Student: The target is the MPN domain of UPF0758 protein lpl2409 from Legionella pneumophila: RLSNTQQTYAFLKKRLRDYKNETFAALFLDNQHRIIAYEELFSGTINTATVYPRPIVERVLQLNAAALILAHNHPSGLSDASQQDLAITERIRDALDLVDARLLDHIVIGDNEVYSIFAENKWA

The starting minibinder is: SIVARFEGYSSPEDLIILYRAAHLLVDDYFAFRAAAGSDEDREELRSFRAEIKSFSRFVHSRTRAVRAAQ

Co-folded model of the target and the binder:
């Protein structure tokens, strides 16, 4: 159970930072933003062709999730979001809206820093 | 309406059918959005989106009902 932003970052860093490949994961949350599940959805080369909404939509419905936080690591150690990261985030946010789930953030995990796509880009 | 077509799907086994319907509708929405160019297309897209969201609420409600019975 995660009660604030810093606890969420710490949890995600512990799970993702040291992977040698890019790993794309989601925290599935209920209406009270309690964690229902943490799942690592994709591993390997991550881009708009390999990360797409369908598997995420299916898990949202199966878990009856109300909200999600997305996360992935950069094995390079740099936490800046790429244009592909932004495009992936937008596609998934639009799909989640169709299934009454809210995307709360997409966190990029580097060696020393994390990057909140929503905080840095003023997303709703 | 899409919900009316699926009102009879209430068992735990039926949930898989509802989830498949939902993701196919999401795929159809994005295919339609990519092809939409006219004001009429955009109006139809808004109506379709609203219908998909209504179906999604139905699927969430049905999932909760099945879980509560277990």
């Amino acid at each position: 159970r995660l009660s604030n932003t810093q606890q969420t970052y710490a949890f995600l860093k512990k799970r993702l930072r040291d992977y040698k490949n890019e790993t794309f994961a989601a925290l599935f949350l209920d209406n009270q933003h309690r964690i229902i599940a943490y799942e690592e959805l994709f591993s390997g080369t991550i881009n708009t062709a390999t990360v797409y909404p369908r598997p995420i939509v299916e898990r949202v419905l199966q878990l009856n999730a109300a909200a999600l936080i997305l996360a992935h690591n950069h094995p390079s150690g740099l936490s800046d979001a790429s244009q592909q990261d932004l495009a992936i985030t937008e596609r998934i946010r639009d799909a989640l809206d169709l299934v009454d789930a809210r995307l709360l953030d997409h966190i990029v995990i580097g060696d020393n820093e994390v990057y909140s796509i929503f905080a840095e880009n003023k997303w709703a | 309406s899409i919900v009316a077509r699926f009102e009879g799907y209430s068992s735990p086994e039926d949930l898989i059918i509802l989830y498949r319907a939902a993701h196919l509708l999401v795929d159809d929405y994005f295919a339609f959005r990519a092809a939409a160019g006219s004001d009429e297309d955009r109006e139809e897209l808004r109506s379709f989106r609203a219908e998909i969201k209504s179906f999604s609420r139905f699927v969430h409600s049905r999932t909760r009902a099945v879980r509560a019975a277990q």

Where do they meet?

Tutor: Binder helices 2 and 3 cover two helical stretches of the target and neighboring loops. The target offers hydrophobic Leu61, Ala95, Leu98 and Val99, alongside charged Arg54, Glu58, Asp94, Asp97 and Asp100. All structures and outcomes here come from computation, not measurement.

Student: With the starting binder as baseline, what about aspartate in place of His23 and alanine in place of Val26?

Tutor: On helix 2, His23 hydrogen-bonds to the target's Arg54 and Glu58, while Val26 rests against Leu98. Predicted affinity is much lower. Asp23 pairs with Arg54 but sits near like-charged Glu58, and Ala26 scarcely reaches Leu98. Repulsion, lost packing or both could be responsible.

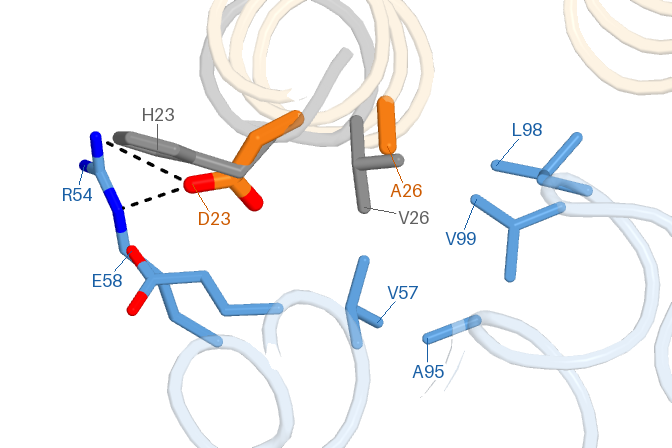
Aspartate in place of His23 and alanine in place of Val26 near Arg54, Glu58 and Leu98, with old side chains gray, new ones orange and target residues blue. Dashes in these pictures mark polar contacts in a single prediction; the text counts only contacts that most of the models share.

Student: Tyrosine in place of Ser56, with valine in place of His60?

Tutor: Both lie on helix 3. Ser56 hydrogen-bonds to the target's Leu98 backbone; His60 touches Leu61 and hydrogen-bonds to Asn64 and the Val99 backbone. This variant has far lower predicted affinity and no reliable placement. Tyrosine may be too bulky, and valine's side chain cannot hydrogen-bond.

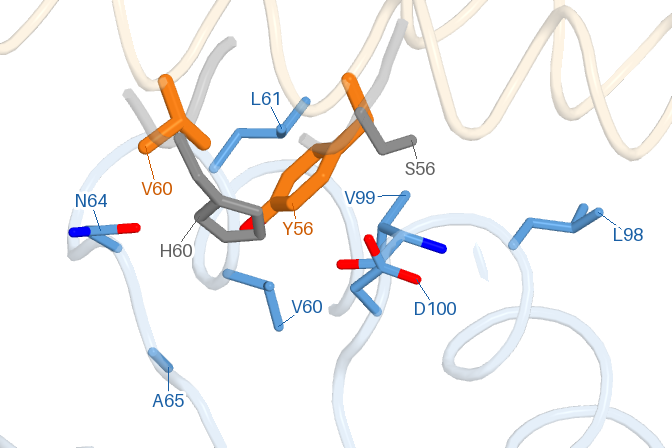
Tyrosine in place of Ser56 and valine in place of His60, near Leu61, Asn64, Leu98 and Val99.

Student: Histidine in place of the binder's Arg64?

Tutor: That helix 3 arginine only grazes the target's Asn64. Predicted affinity is lower. Histidine grazes it too, but the binder's His60 loses packing against Leu61 and Asn64, suggesting an indirect effect.

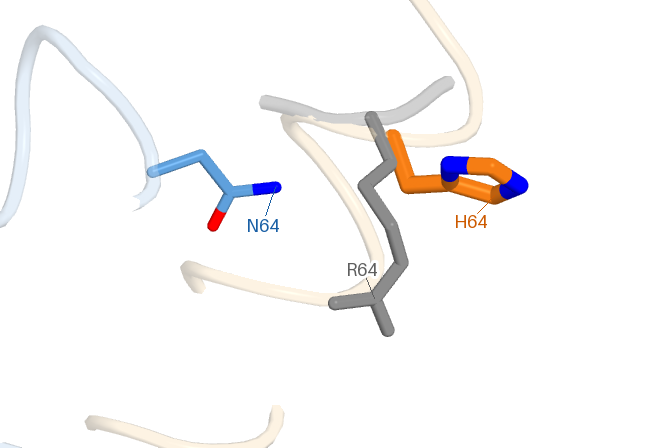
Histidine in place of Arg64, beside the target's Asn64.

Student: How does proline in place of Arg49 fare?

Tutor: From helix 3, Arg49 forms a salt bridge with the target's Asp97 and leans on Leu98. Predicted affinity is far lower. Proline still touches Leu98, but both it and the binder's Lys53 lack bonds to Asp97. It probably also distorts the helix.

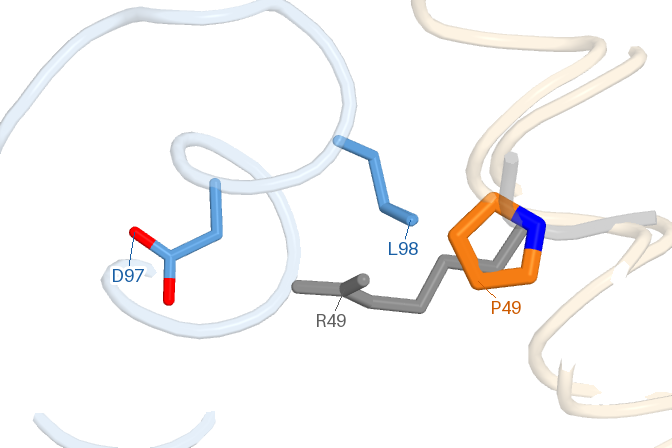
Proline in place of Arg49, near Asp97 and Leu98.

Student: Glycine in place of Asp39, plus alanine in place of Ser56?

Tutor: Asp39, on helix 3, has no lasting target contact; Ser56 bonds to Leu98 and touches Val99. Predicted affinity hardly changes. Gly39 makes no steady contact either, and Ala56 keeps only the Val99 contact, so serine's hydrogen bond looks dispensable.

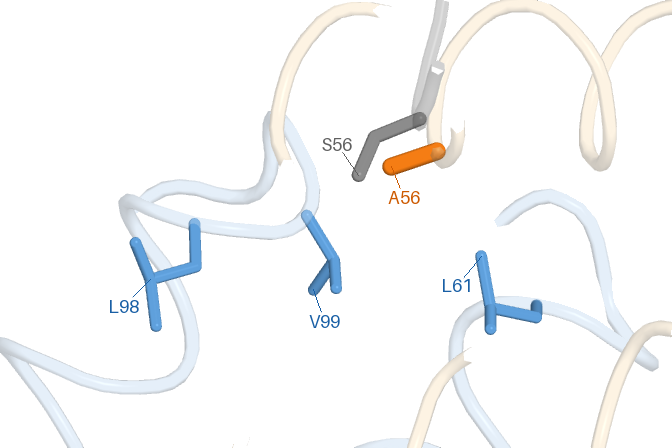
Alanine in place of Ser56, near Leu61, Leu98 and Val99.

Student: And leucine in place of Arg49?

Tutor: The arginine again starts against the target's Asp97 and Leu98. With leucine, predicted affinity is lower. The Leu98 contact survives, but hydrophobic packing apparently cannot replace the salt bridge.

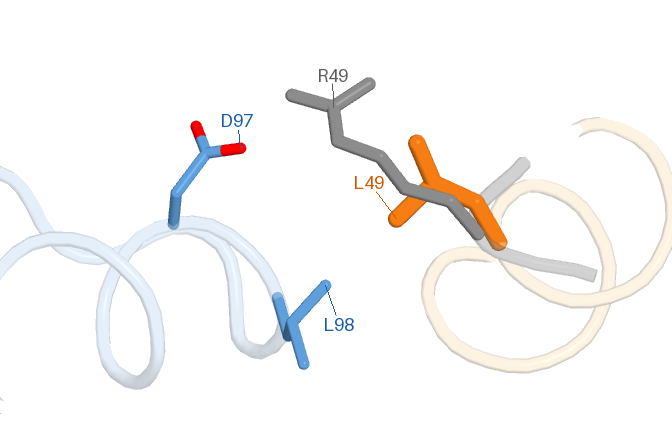
Leucine in place of Arg49, near Asp97 and Leu98.

Student: What about arginine in place of Lys53 and isoleucine in place of Thr63?

Tutor: On helix 3, Lys53 bridges the target's Asp97 and Asp100, while Thr63 touches Asn64. Together the mutations give lower predicted affinity. Arg53 holds Asp97 but misses Asp100, and Ile63 sets a nonpolar group against polar Asn64. Either might contribute.

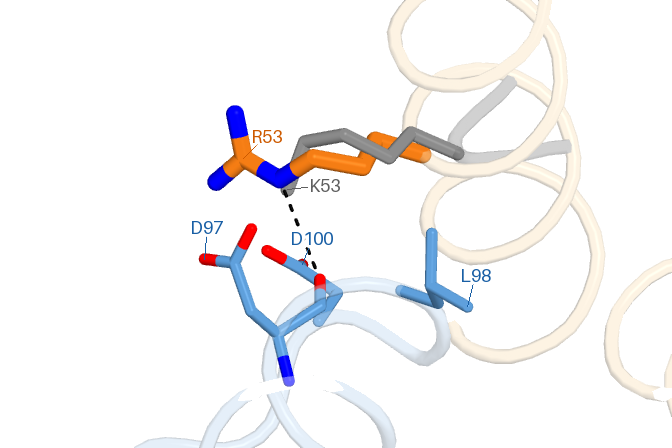
Arginine in place of Lys53, near Asp97, Leu98 and Asp100.

Student: Asparagine in place of Arg49?

Tutor: This replaces the charged partner of the target's Asp97 with a short, neutral amide. Predicted affinity is lower. Asn49 touches Leu98 without bridging to Asp97, and the binder's Lys53 lets go of Asp100. Arginine's charge and reach seem to matter.

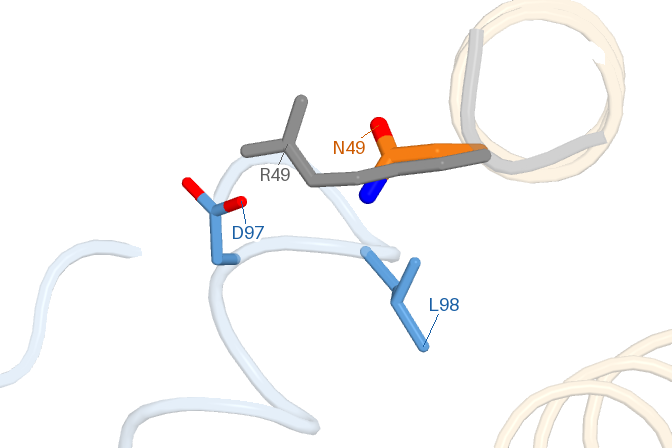
Asparagine in place of Arg49, near Asp97 and Leu98.

Student: Phenylalanine in place of Thr63?

Tutor: The threonine lies against the target's loop at Asn64. The variant comes out lower in predicted affinity. Phe63 keeps that contact, but the binder's His60 leaves Leu61 and its Arg67 loses a hydrogen bond to the Gln62 backbone. The ring may unsettle its neighbors.

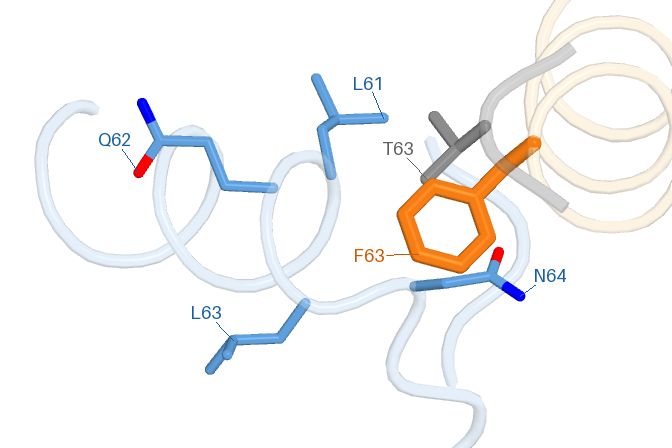
Phenylalanine in place of Thr63, near the target's Leu61, Gln62, Leu63 and Asn64.

Student: Phenylalanine in place of Tyr19?

Tutor: Tyr19, on helix 2, lies against the target's Leu61 and Gln62. Predicted affinity is higher, making this the new baseline. Phe19 keeps both contacts, while the binder's Ala22 meets Leu61 and its Asp27 pairs with Arg54. Its Lys53 loses some bonds, however, so the contacts offer no clean explanation.

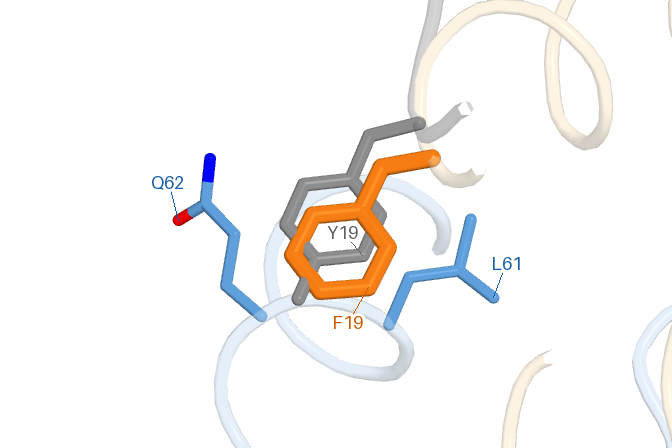
Phenylalanine in place of Tyr19, near Leu61 and Gln62.

Student: What does arginine in place of His23 do?

Tutor: In this baseline, His23 simply touches the target's Glu58. Predicted affinity is about the same, so the baseline stays. Arg23 forms a salt bridge with Glu58 but approaches positive Arg54; attraction and repulsion may cancel.

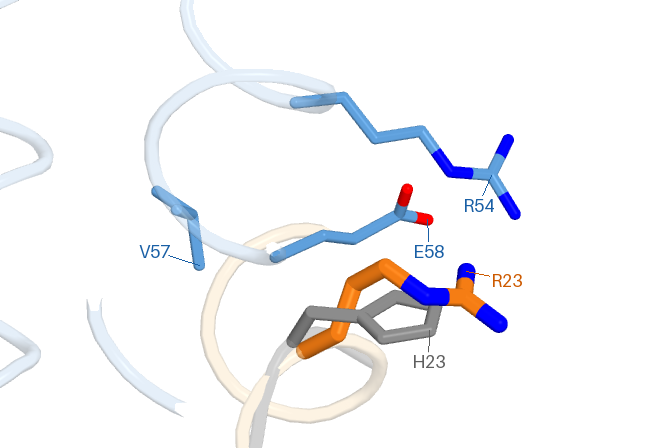
Arginine in place of His23, near Arg54, Val57 and Glu58.

Student: Valine in place of Phe30?

Tutor: This helix 2 ring covers the target's Asp94, Ala95 and Leu98. With valine, predicted affinity is much lower. Val30 makes no lasting contact, presumably because it is too short to reach that surface.

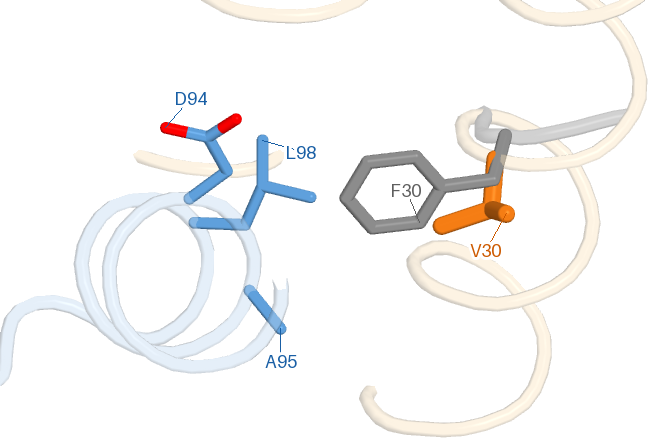
Valine in place of Phe30, near Asp94, Ala95 and Leu98.

Student: Lysine in place of Phe30, with leucine in place of Arg67?

Tutor: Phe30 covers that same patch, and Arg67, on helix 3, hydrogen-bonds to the target's Gln62 backbone. The pair leaves predicted affinity far lower, with no dependable binding arrangement. Losing the ring may suffice, given the valine result, though leucine also cannot make arginine's bond.

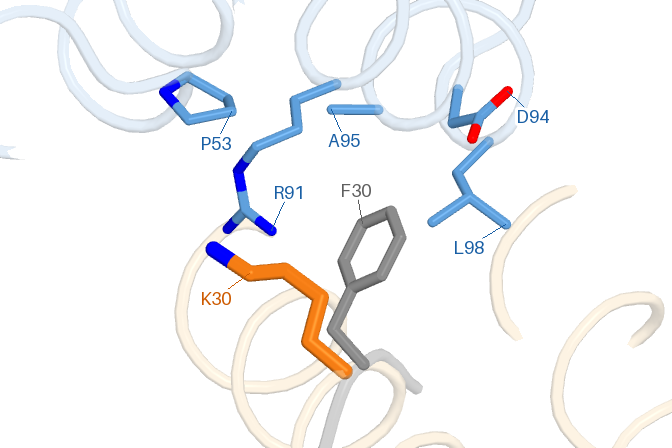
Lysine in place of Phe30, near Arg91, Asp94, Ala95 and Leu98.

Student: Glycine in place of Phe30 and tyrosine in place of Ser56?

Tutor: Both original residues touch the target's Leu98, from different helices. Predicted affinity is much lower, and the binder's position is uncertain. Glycine removes the ring and tyrosine may crowd the interface, but their effects cannot be separated.

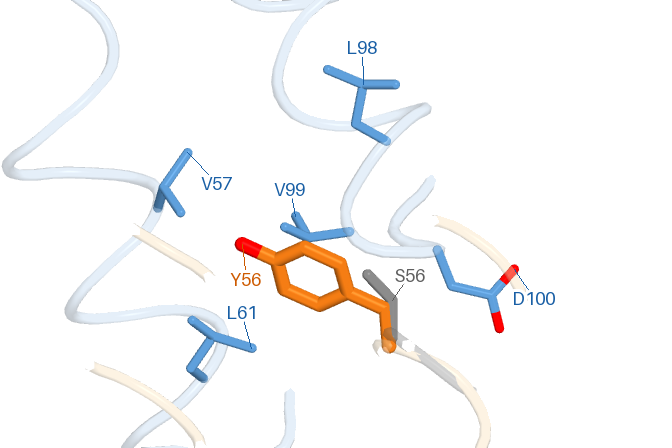
Tyrosine in place of Ser56, with the variant overlaid on the baseline's pose, near Leu61, Leu98 and Val99.

Student: Glycine in place of His23 and arginine in place of His60?

Tutor: His23 touches the target's Glu58; His60 bonds to Asn64 and the Val99 backbone. This variant has higher predicted affinity and becomes the baseline. Arg60 keeps those partners, touches Leu61 and adds a hydrogen bond to the Ala65 backbone. Gly23 makes little contact, while the binder's Val26 now reaches Val57 and Ala95. Arginine's reach or the room glycine leaves could help; neither is isolated.

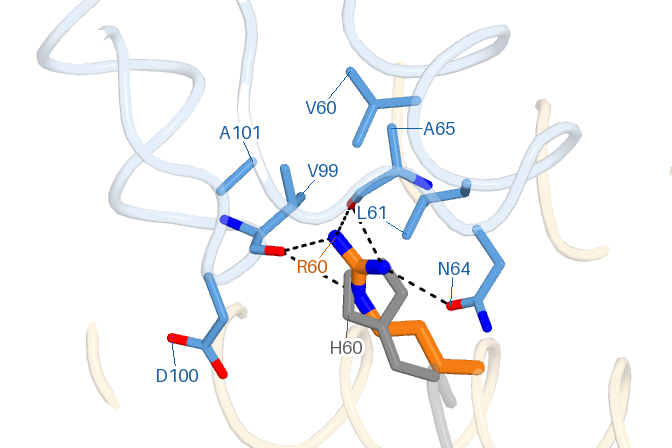
Arginine in place of His60, near Leu61, Asn64, Ala65 and Val99.

Student: What about tyrosine in place of Phe19?

Tutor: Phe19 still lies against the target's Leu61 and Gln62. Predicted affinity is essentially unchanged, and phenylalanine stays. Tyr19 keeps both contacts and adds Glu58, so phenylalanine's earlier advantage seems to depend on the surrounding residues.

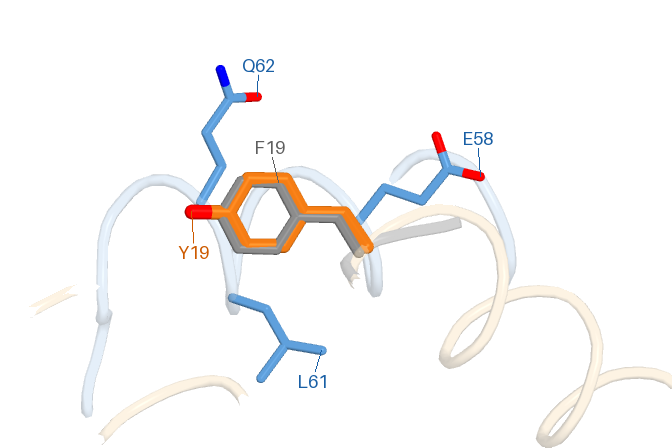
Tyrosine in place of Phe19, near Glu58, Leu61 and Gln62.

Student: Arginine in place of Ala22, with isoleucine in place of Val26?

Tutor: Ala22, on helix 2, brushes the target's Val57 and Leu61; Val26 nestles against Val57, Ala95 and Leu98. Predicted affinity is far lower, and no trustworthy complex emerges. Both mutations add bulk, and arginine brings charge to a hydrophobic surface, so either could spoil the fit.

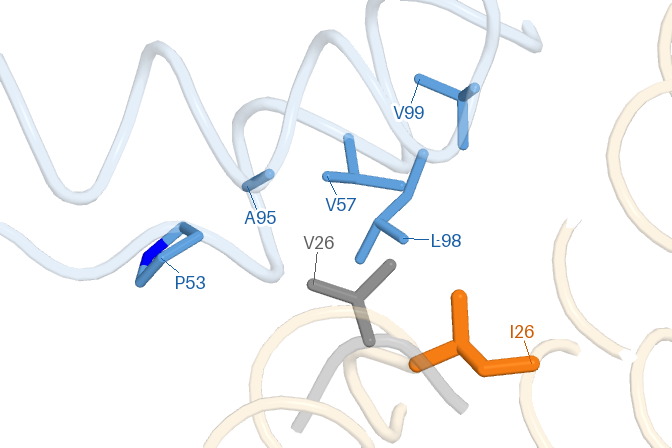
Isoleucine in place of Val26, with the variant overlaid on the baseline's pose, near Val57, Ala95 and Leu98.

Student: Alanine in place of Ser56, by itself?

Tutor: Serine still bonds to the target's Leu98 backbone and touches Val99. Predicted affinity holds roughly level, so serine stays. Alanine keeps only the Val99 contact, suggesting that small size matters more than the hydroxyl.

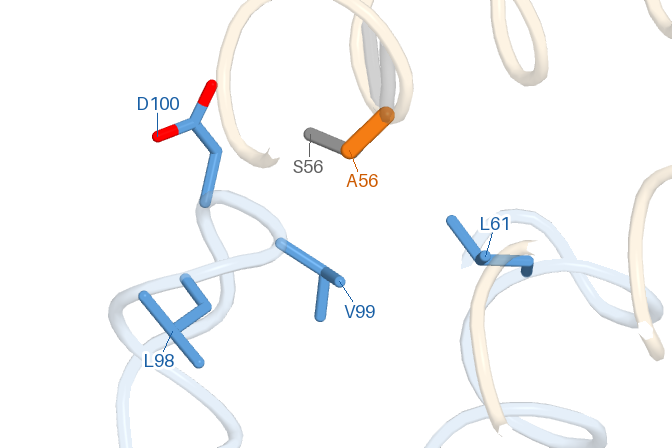
Alanine in place of Ser56, near Leu98, Val99 and Asp100.

Student: Which design is best overall?

Tutor: The one carrying Phe19, Gly23 and Arg60, with much higher predicted affinity than the start and a confidently modelled interface: SIVARFEGYSSPEDLIILFRAAGLLVDDYFAFRAAAGSDEDREELRSFRAEIKSFSRFVRSRTRAVRAAQ

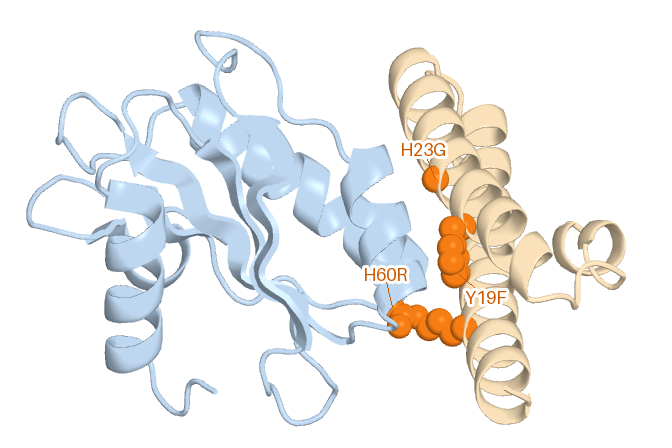
The final complex, with the target pale blue, the binder pale orange and side chains differing from the start as orange spheres.

Student: So what does this target want from a binder?

Tutor: The predictions favor covering its hydrophobic surface: binder Phe30 over Ala95, Val26 against Val57 and Leu98, and an aromatic ring at 19 against Leu61. They favor positive side chains facing its aspartates, especially binder Arg49 at Asp97, with Lys53, Arg57 and Arg33 also forming salt bridges. Binder Arg60, bonding to the target's Asn64 loop, is favored together with Gly23, and position 56 accepts serine or alanine.

They disfavor shrinking the binder's Phe30, replacing Arg49 with neutral residues, especially proline, phenylalanine at 63 and histidine at 64. Bulk at 22, 26 or 56, alanine at 26 and aspartate at 23 also look risky, though each appears only alongside another mutation.